Side-chain requirements for a nanobody against a Streptomyces DUF6294 protein

An isoleucine, flanked in sequence by a phenylalanine and a tyrosine, lay on a β-strand at the chosen site of the target, a DUF6294 family protein from Streptomyces. Around it were several acidic residues, including a pair of adjacent aspartates. All structures and affinity changes described here were computed, and none was checked by experiment.

Target sequence: MGECIGSSAAGEPVEVPPGDFASRAFVWGVLRSGDCEQSNGRIEFRTDDSGTWSCTTRTFSTSTGDIWHARFTVRNAGGLTLFETPTFDSPEMDDGNPPPLYHWSREFIYDSSVFNEIAGVVQHYSC

Starting nanobody: QVQLVESGGGLVQPGRSLRLSCAASGYTISLHPMAWYRQAPGKQRELVASISSRGRTVYADSVKGRFTISRDNGKNTVYLQMNSLKPEDTAVYYCNVGYRTYWGQGTQVTVSS

Modelled complex:
């Protein structure tokens, strides 16, 4: 329940080519939390009530496995929260030499009646 | 005050079925996504299934084809039909209204021979 205690970062909107469903997407540069690193973060919202979170994570920790926790606050142009996603967890990650990369994605459901208002996304993350 | 009450858990043999229910009170679920999560001992809570207000569903890969989430907005209730149960499905199951603020108390499902 308190798994997303930590840092936050706003995503950058990106253009999504036309497809079967209209969509909006946001991306992140490299993020760090504790001994963990996230790269290639991308969240997409579609007009069919669904969305996808994907990213790459790794840990540099020599201790027992780490898990990246990501939760998203979705906002309109005025900064008002439209909704929040569930918390998404990476696989349990082990270090290595070099540290292995973990590529993972999660599908989620949201109320797409707010799709046209989506203007910003903040990732709340910890590891 | 909002309350979510899960029921329908129990001890069952592998291959059997259970149907979980989550009745909401103090809150109208018809406008919100609903979800089922589970938490096995020593593990983090994981999303099992979710359903939008319009009926679109998403499932964890480990349960696709075996579990079905549904909602009855008239009864303010969400269901999880769990077929072909396996020992790895053993967990406390929680329902959730689209935001983590409204959690149920959980119902235990144990699958063992």
């Amino acid at each position: 329940m308190g798994e997303c205690i930590g840092s936050s970062a706003a995503g950058e909107p990106v253009e999504v080519p036309p497809g079967d469903f209209a969509s909006r997407a946001f991306v992140w540069g490299v993020l760090r939390s504790g001994d963990c690193e996230q790269s290639n973060g991308r969240i997409e919202f579609r007009t069919d009530d669904s969305g996808t979170w994907s990213c790459t994570t790794r840990t540099f920790s020599t201790s027992t496995g780490d898990i990246w926790h990501a939760r998203f606050t979705v906002r309109n142009a005025g900064g008002l929260t439209l909704f929040e996603t569930p918390t998404f967890d990476s696989p349990e990650m082990d270090d290595g030499n070099p540290p292995p990369l973990y590529h993972w994605s999660r599908e989620f459901i949201y109320d797409s009646s707010v799709f046209n208002e989506i203007a910003g996304v903040v990732q709340h993350y910890s590891c | 005050q909002v309350q979510l009450v899960e029921s329908g858990g129990g001890l069952v043999q592998p291959g059997r079925s259970l149907r979980l229910s989550c009745a909401a009170s103090g809150y109208t679920i018809s406008l919100h996504p609903m979800a089922w999560y589970r938490q096995a001992p020593g593990k983090q809570r994981e999303l099992v299934a979710s359903i939008s207000s319009r009926g679109r569903t998403v499932y964890a890969d480990s349960v696709k084809g075996r579990f079905t989430i549904s909602r009855d907005n008239g009864k303010n209730t969400v269901y999880l039909q769990m077929n072909s149960l396996k020992p790895e499905d053993t967990a406390v199951y929680y329902c959730n209204v689209g935001y983590r603020t409204y959690w149920g108390q959980g119902t235990q499902v144990t699958v063992s021979s």

Residues were numbered sequentially along each chain, without an antibody numbering scheme. The starting binder engaged the target mainly through CDR2, which faced target D48, D49 and I109. Each variant carried binder substitutions and was compared with the baseline, the best design up to that point.

(1) S52->W replaced a CDR2 serine that hydrogen bonded to target D49 and lay against it. Predicted affinity decreased sharply, and no reliable complex was obtained. The indole probably could neither fit the serine's space nor reproduce its bond to the carboxylate.

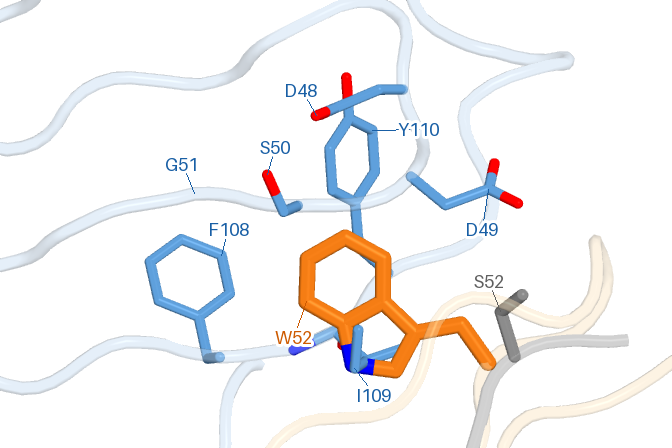
Superposition of S52->W near target D49 and I109, with the old side chain gray, the new one orange and target residues blue. The close-ups each come from a single predicted structure, whose polar contacts are dashed; a bond that most other predictions lack is treated as absent in the text.

(2) T28->D altered a CDR1 residue with no persistent target contact, while Y99->M replaced a CDR3 tyrosine that only grazed target E84. Predicted affinity increased, and the variant became the baseline. D28 stayed clear of the target, but M99 settled against F83, T85, P86 and Y110. A flexible, nonpolar side chain plausibly suited this largely hydrophobic patch, although neither substitution was tested alone.

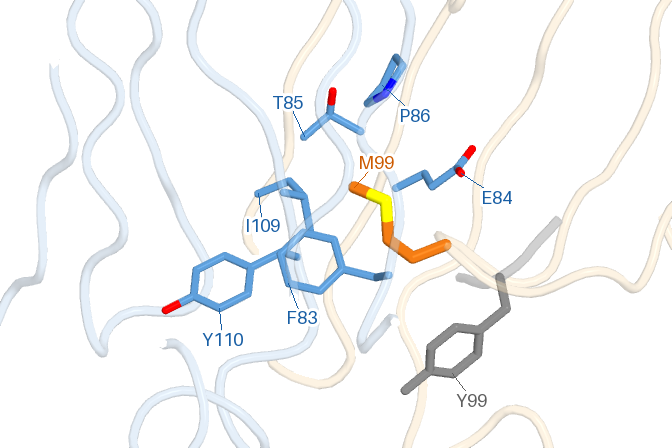
Superposition of Y99->M beside target F83, T85, P86 and Y110.

(3) V58->L lengthened a CDR2 side chain resting on target E107, F108 and I109. The change was expected to reduce affinity and was not kept. Leucine touched the same residues, so the contacts offered no explanation.

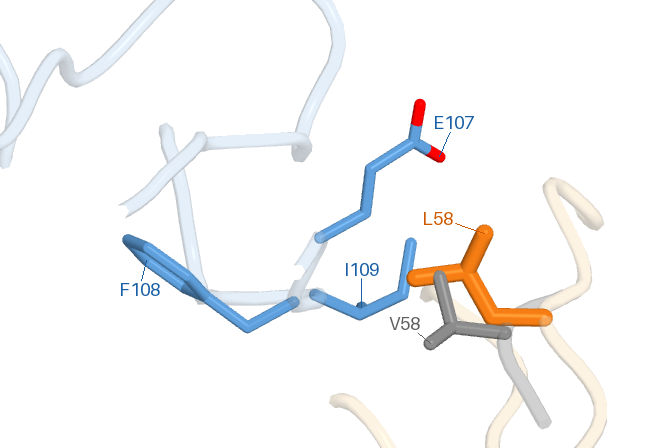
V58->L beside target E107, F108 and I109.

(4) S50->R replaced the binder's CDR2 serine that lay against target I109. The predicted effect was strongly negative, with no dependable binding mode. Although the site was acidic overall, this position faced a hydrocarbon side chain, where a long, charged residue probably found neither room nor a partner.

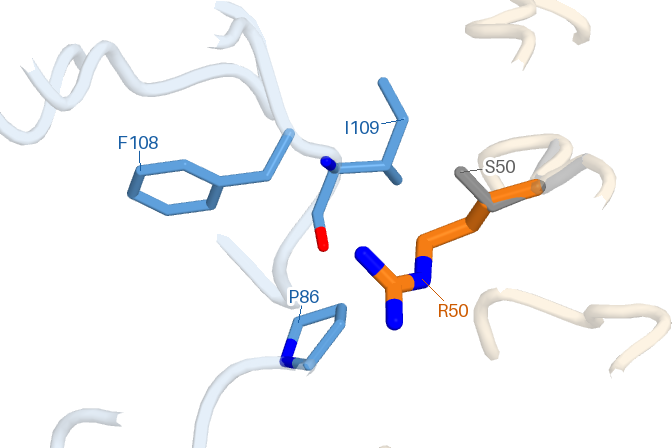
Superposition of binder S50->R near target P86, F108 and I109.

(5) S53->T and V58->L in CDR2 were combined with M99->Y and T101->N in CDR3. S53 and T101 had made no lasting contact, V58 had covered target E107 to I109, and M99 had met F83, T85, P86 and Y110. Together they were expected to enhance affinity, and all four entered the baseline.

T53 now hydrogen bonded to target D111. The restored Y99 lay on T85, P86 and I109 and bonded to the I109 backbone, while L58 kept valine's partners and N101 remained out of contact. Binder R56 also exchanged packing on target S50 for packing on D49. The new hydrogen bonds were plausible sources of the gain, but no substitution could be credited individually, and leucine alone had been unfavorable in variant 3.

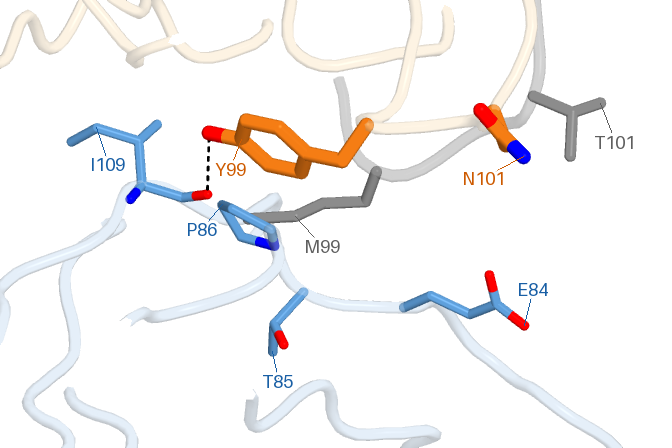
Superposition of M99->Y and T101->N, with target E84, T85, P86 and I109.

(6) I51->T, R54->L and R56->E in CDR2 accompanied Y99->I. I51 had merely brushed target I109, and Y99 had held the contacts just described. R54 had formed a salt bridge with target D49 and hydrogen bonds to S112 and the T47 backbone. R56 had paired with D48, bonded to its backbone and leaned on D49 and I109. Predicted affinity fell steeply, and the binder could not be placed reliably. Losing both salt bridges and bringing a glutamate toward the aspartates was a likely cause, though the other changes may have contributed.

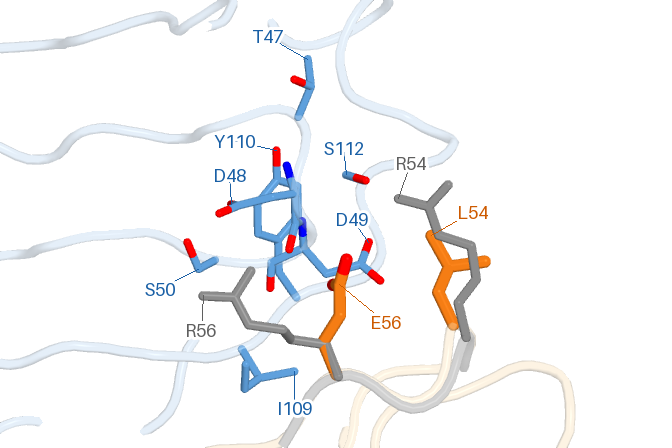
Superposition of R56->E and R54->L near target T47, D48, D49 and S112.

(7) S50->L, R54->H, R56->Y and Y99->K replaced the binder serine on target I109, the arginines paired with D49 and D48, and the tyrosine over T85 and P86. This set was expected to reduce affinity greatly, and it yielded no credible complex. Histidine and tyrosine can donate hydrogen bonds but lack arginine's dependable positive charge. Crowding at position 50 or a charge at 99 could also have been responsible.

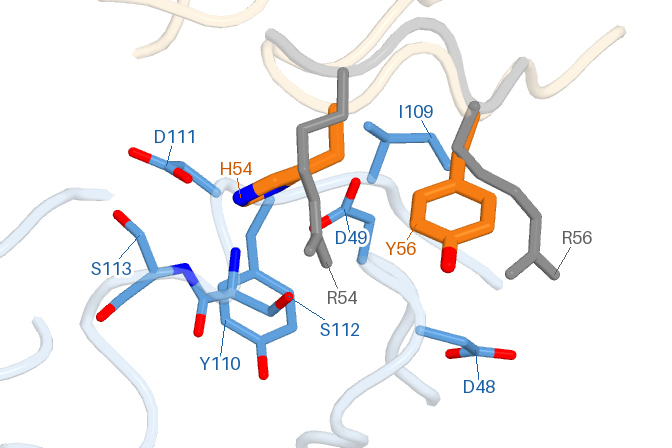
Superposition of R56->Y and R54->H near target D48, D49 and S112.

(8) S50->T, R54->V, L58->I and Y99->E changed binder residues touching, respectively, target I109, the D49 region, the E107 to I109 strand, and the patch around P86. A large decrease in predicted affinity followed, with no well-defined pose. Valine could not maintain the salt bridge, and glutamate may have been repelled by target E84. The effects of the two conservative substitutions could not be separated from these.

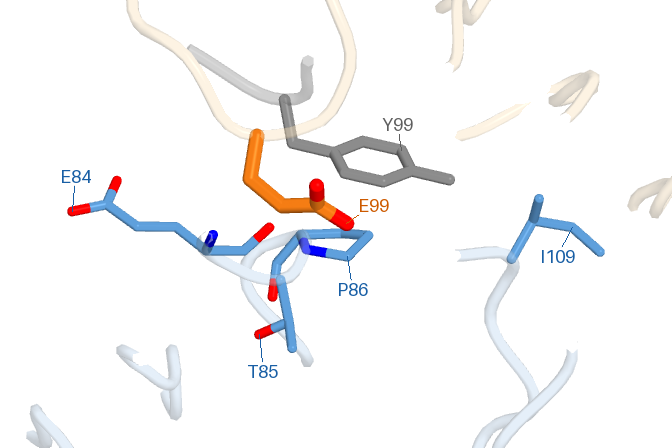
Superposition of Y99->E near target E84, T85, P86 and I109.

(9) S52->N exchanged the serine bonded to target D49 for a somewhat larger polar residue. The predicted effect was strongly negative, and the binder's placement became uncertain. Since asparagine can also donate hydrogen bonds, polarity alone seemed insufficient. Together with the tryptophan result, this suggested a need for serine's small size and short reach.

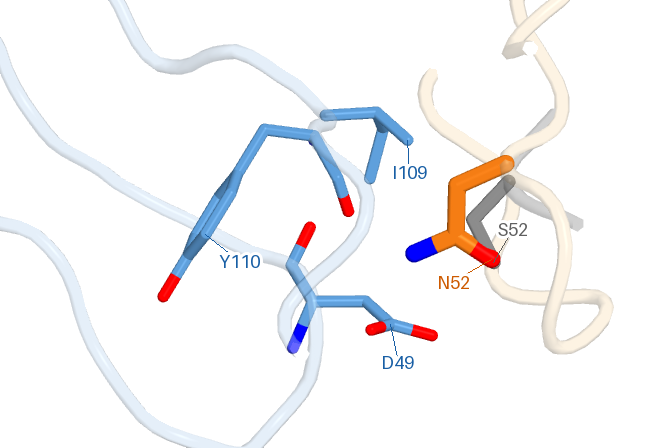
Superposition of S52->N near target D49, I109 and Y110.

(10) G98->K added a side chain at a CDR3 glycine that made only fleeting contact with target E84. Predicted affinity dropped markedly, and no trustworthy complex emerged. The nearby carboxylate apparently offered no compensation. Lysine may have crowded the interface or disturbed a loop conformation that needed glycine.

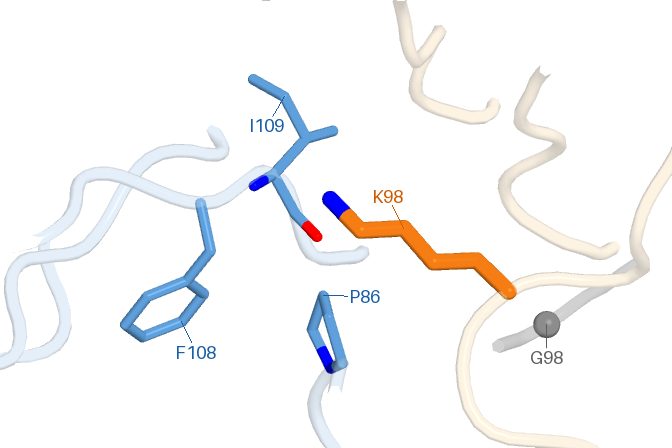
Superposition of G98->K near target P86, F108 and I109.

(11) S50->F put an aromatic ring in place of the binder serine against target I109. It was expected to reduce affinity substantially, and no pose could be assigned with confidence. Phenylalanine is chemically compatible with isoleucine, so a result resembling that of arginine pointed to limited space as the shared problem.

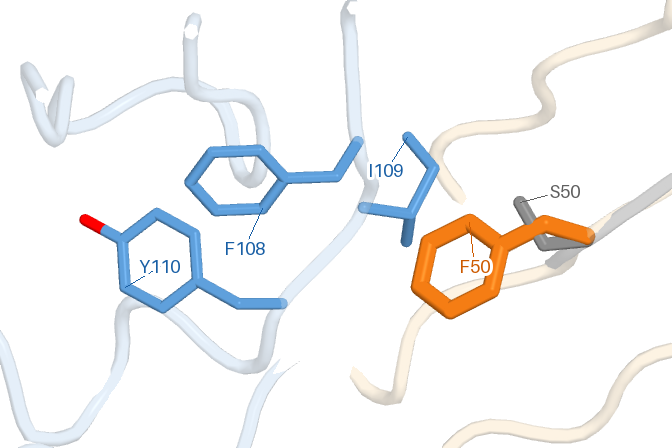
Superposition of binder S50->F near target F108, I109 and Y110.

(12) D28->I and S30->A changed CDR1 residues without stable target contacts. Alongside them, T53->D replaced the hydrogen-bond partner of target D111, and L58->V shortened the residue on E107 to I109. Predicted affinity decreased greatly, leaving no convincing complex. Valine had been accommodated at position 58 earlier, so repulsion between the new aspartate and D111 was the more likely explanation, although it was not isolated.

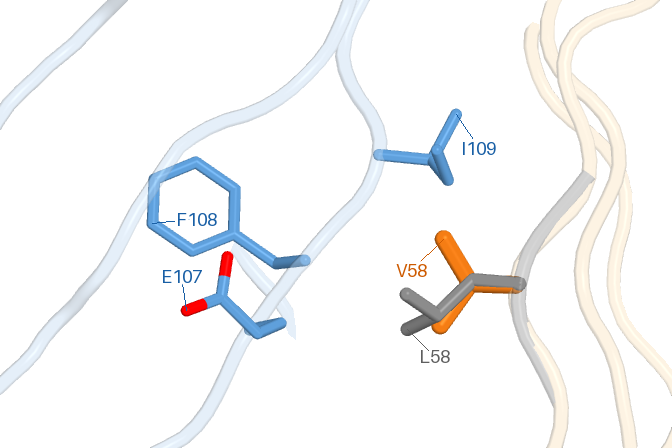
Superposition of L58->V beside target E107, F108 and I109.

(13) P33->L replaced a CDR1 proline resting on target Y110. The predicted effect was positive, and leucine was carried into the baseline. L33 touched both I109 and Y110 and made a backbone hydrogen bond to D111. Binder T53 gained a backbone bond to D111 as well, while R56 lost contact with I109. Leucine probably helped by extending the hydrophobic contact and by supplying the backbone NH that proline lacks.

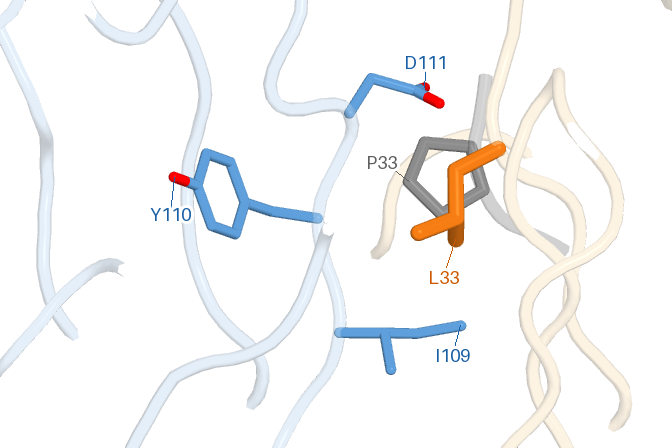
P33->L beside target I109, Y110 and D111.

(14) L33->A, S52->G, R54->W and Y99->S were introduced together. The original residues had engaged target I109 to D111, D49, T47 and D49, and T85, P86 and the I109 backbone, respectively. The combination was expected to reduce affinity severely and gave no reliable pose. Loss of nonpolar surface at 33 and 99, along with both the hydroxyl and the charge directed at D49, probably removed too much of the interface.

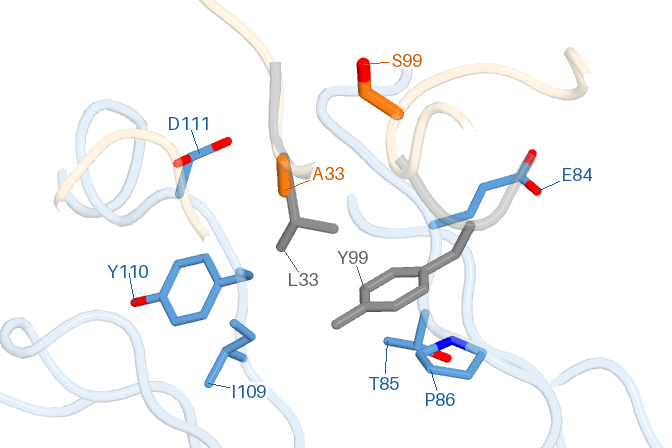
Superposition of Y99->S and L33->A near target T85, P86, I109 and Y110.

(15) H32->Y and L33->P in CDR1 were joined by L58->V and N101->D. H32 had lightly touched target D111, L33 had engaged I109 to D111, L58 had lain on E107 to I109, and N101 had no regular partner. Predicted affinity decreased, and the baseline was retained. Y32 and D101 made no stable contact, and V58 kept leucine's partners. P33 reached only Y110, and binder T53 lost its hold on D111, although R56 regained I109. The return of proline was the likeliest cause, given variant 13.

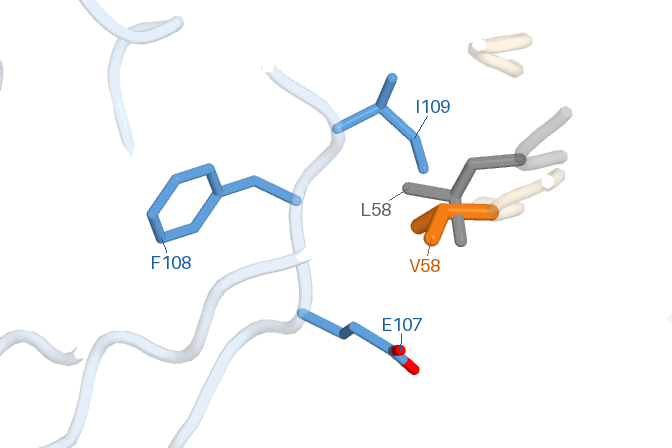
L58->V beside target E107, F108 and I109.

(16) L33->H replaced only the leucine that covered target I109 and Y110 and bonded through its backbone to D111. The predicted effect was strongly negative. Histidine retained just the Y110 contact, and binder T53 again parted from D111, while R56 picked up target S50 and I109. Because histidine also has a backbone NH, that group was evidently not enough. Leucine's nonpolar fit against I109 may have positioned both loops to bond with D111.

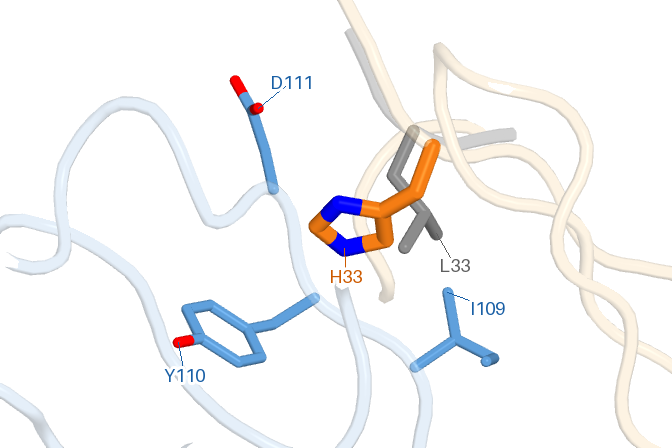
L33->H beside target I109, Y110 and D111.

(17) L58->R placed a charged residue where leucine had rested on target E107, F108 and I109. Predicted affinity declined sharply. The binder adopted a different pose, in which R58 formed a salt bridge with target D49. That ion pair apparently could not make up for giving up the original arrangement along the strand.

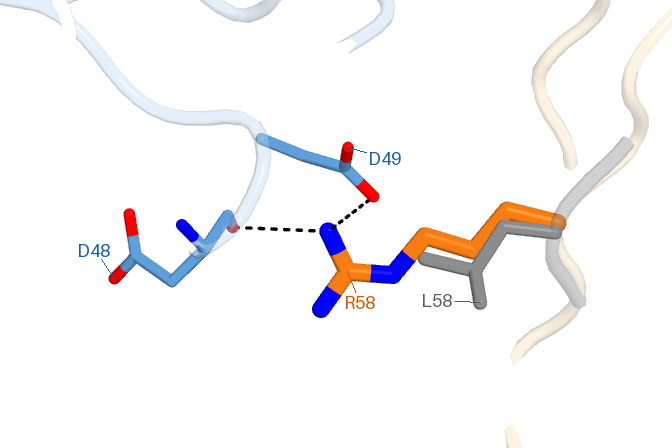
Superposition of L58->R near target D48 and D49.

Variant 13 was the best design overall, with a confidently modelled interface and a predicted affinity far above that of the start. It carried T28->D, P33->L, S53->T, V58->L and T101->N, with position 99 returned to tyrosine.

Final nanobody: QVQLVESGGGLVQPGRSLRLSCAASGYDISLHLMAWYRQAPGKQRELVASISTRGRTLYADSVKGRFTISRDNGKNTVYLQMNSLKPEDTAVYYCNVGYRNYWGQGTQVTVSS

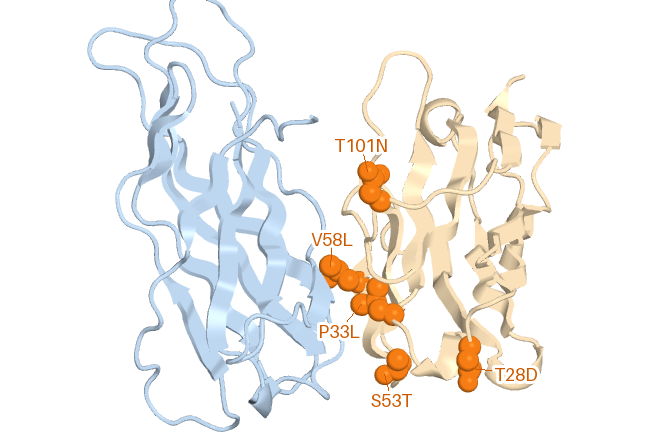
The final complex, with the target pale blue, the binder pale orange and side chains differing from the start as orange spheres.

The predictions favored a binder that covered the hydrophobic surface around target I109 and supplied polar partners to the surrounding aspartates. Leucine at binder position 33, against I109 and Y110, had the clearest support, outperforming both proline and histidine. Position 58 suited a medium aliphatic residue, with no demonstrated advantage of leucine over valine. Tyrosine or methionine at 99 covered target T85 and P86, and framework L47 also touched P86 in the final model. Among the polar contacts, the favored arrangement had binder S52 and R54 on target D49, R56 on D48, and T53 on D111, although the last three were changed only in combinations.

The predictions argued against bulky residues at binder position 50, enlargement of S52, lysine at 98 and arginine at 58. Less directly, they disfavored removing the CDR2 arginines or placing acidic residues opposite the target's carboxylates. Positive charge was favored where it already met an aspartate, while the face over I109 called for small or well-fitted nonpolar side chains.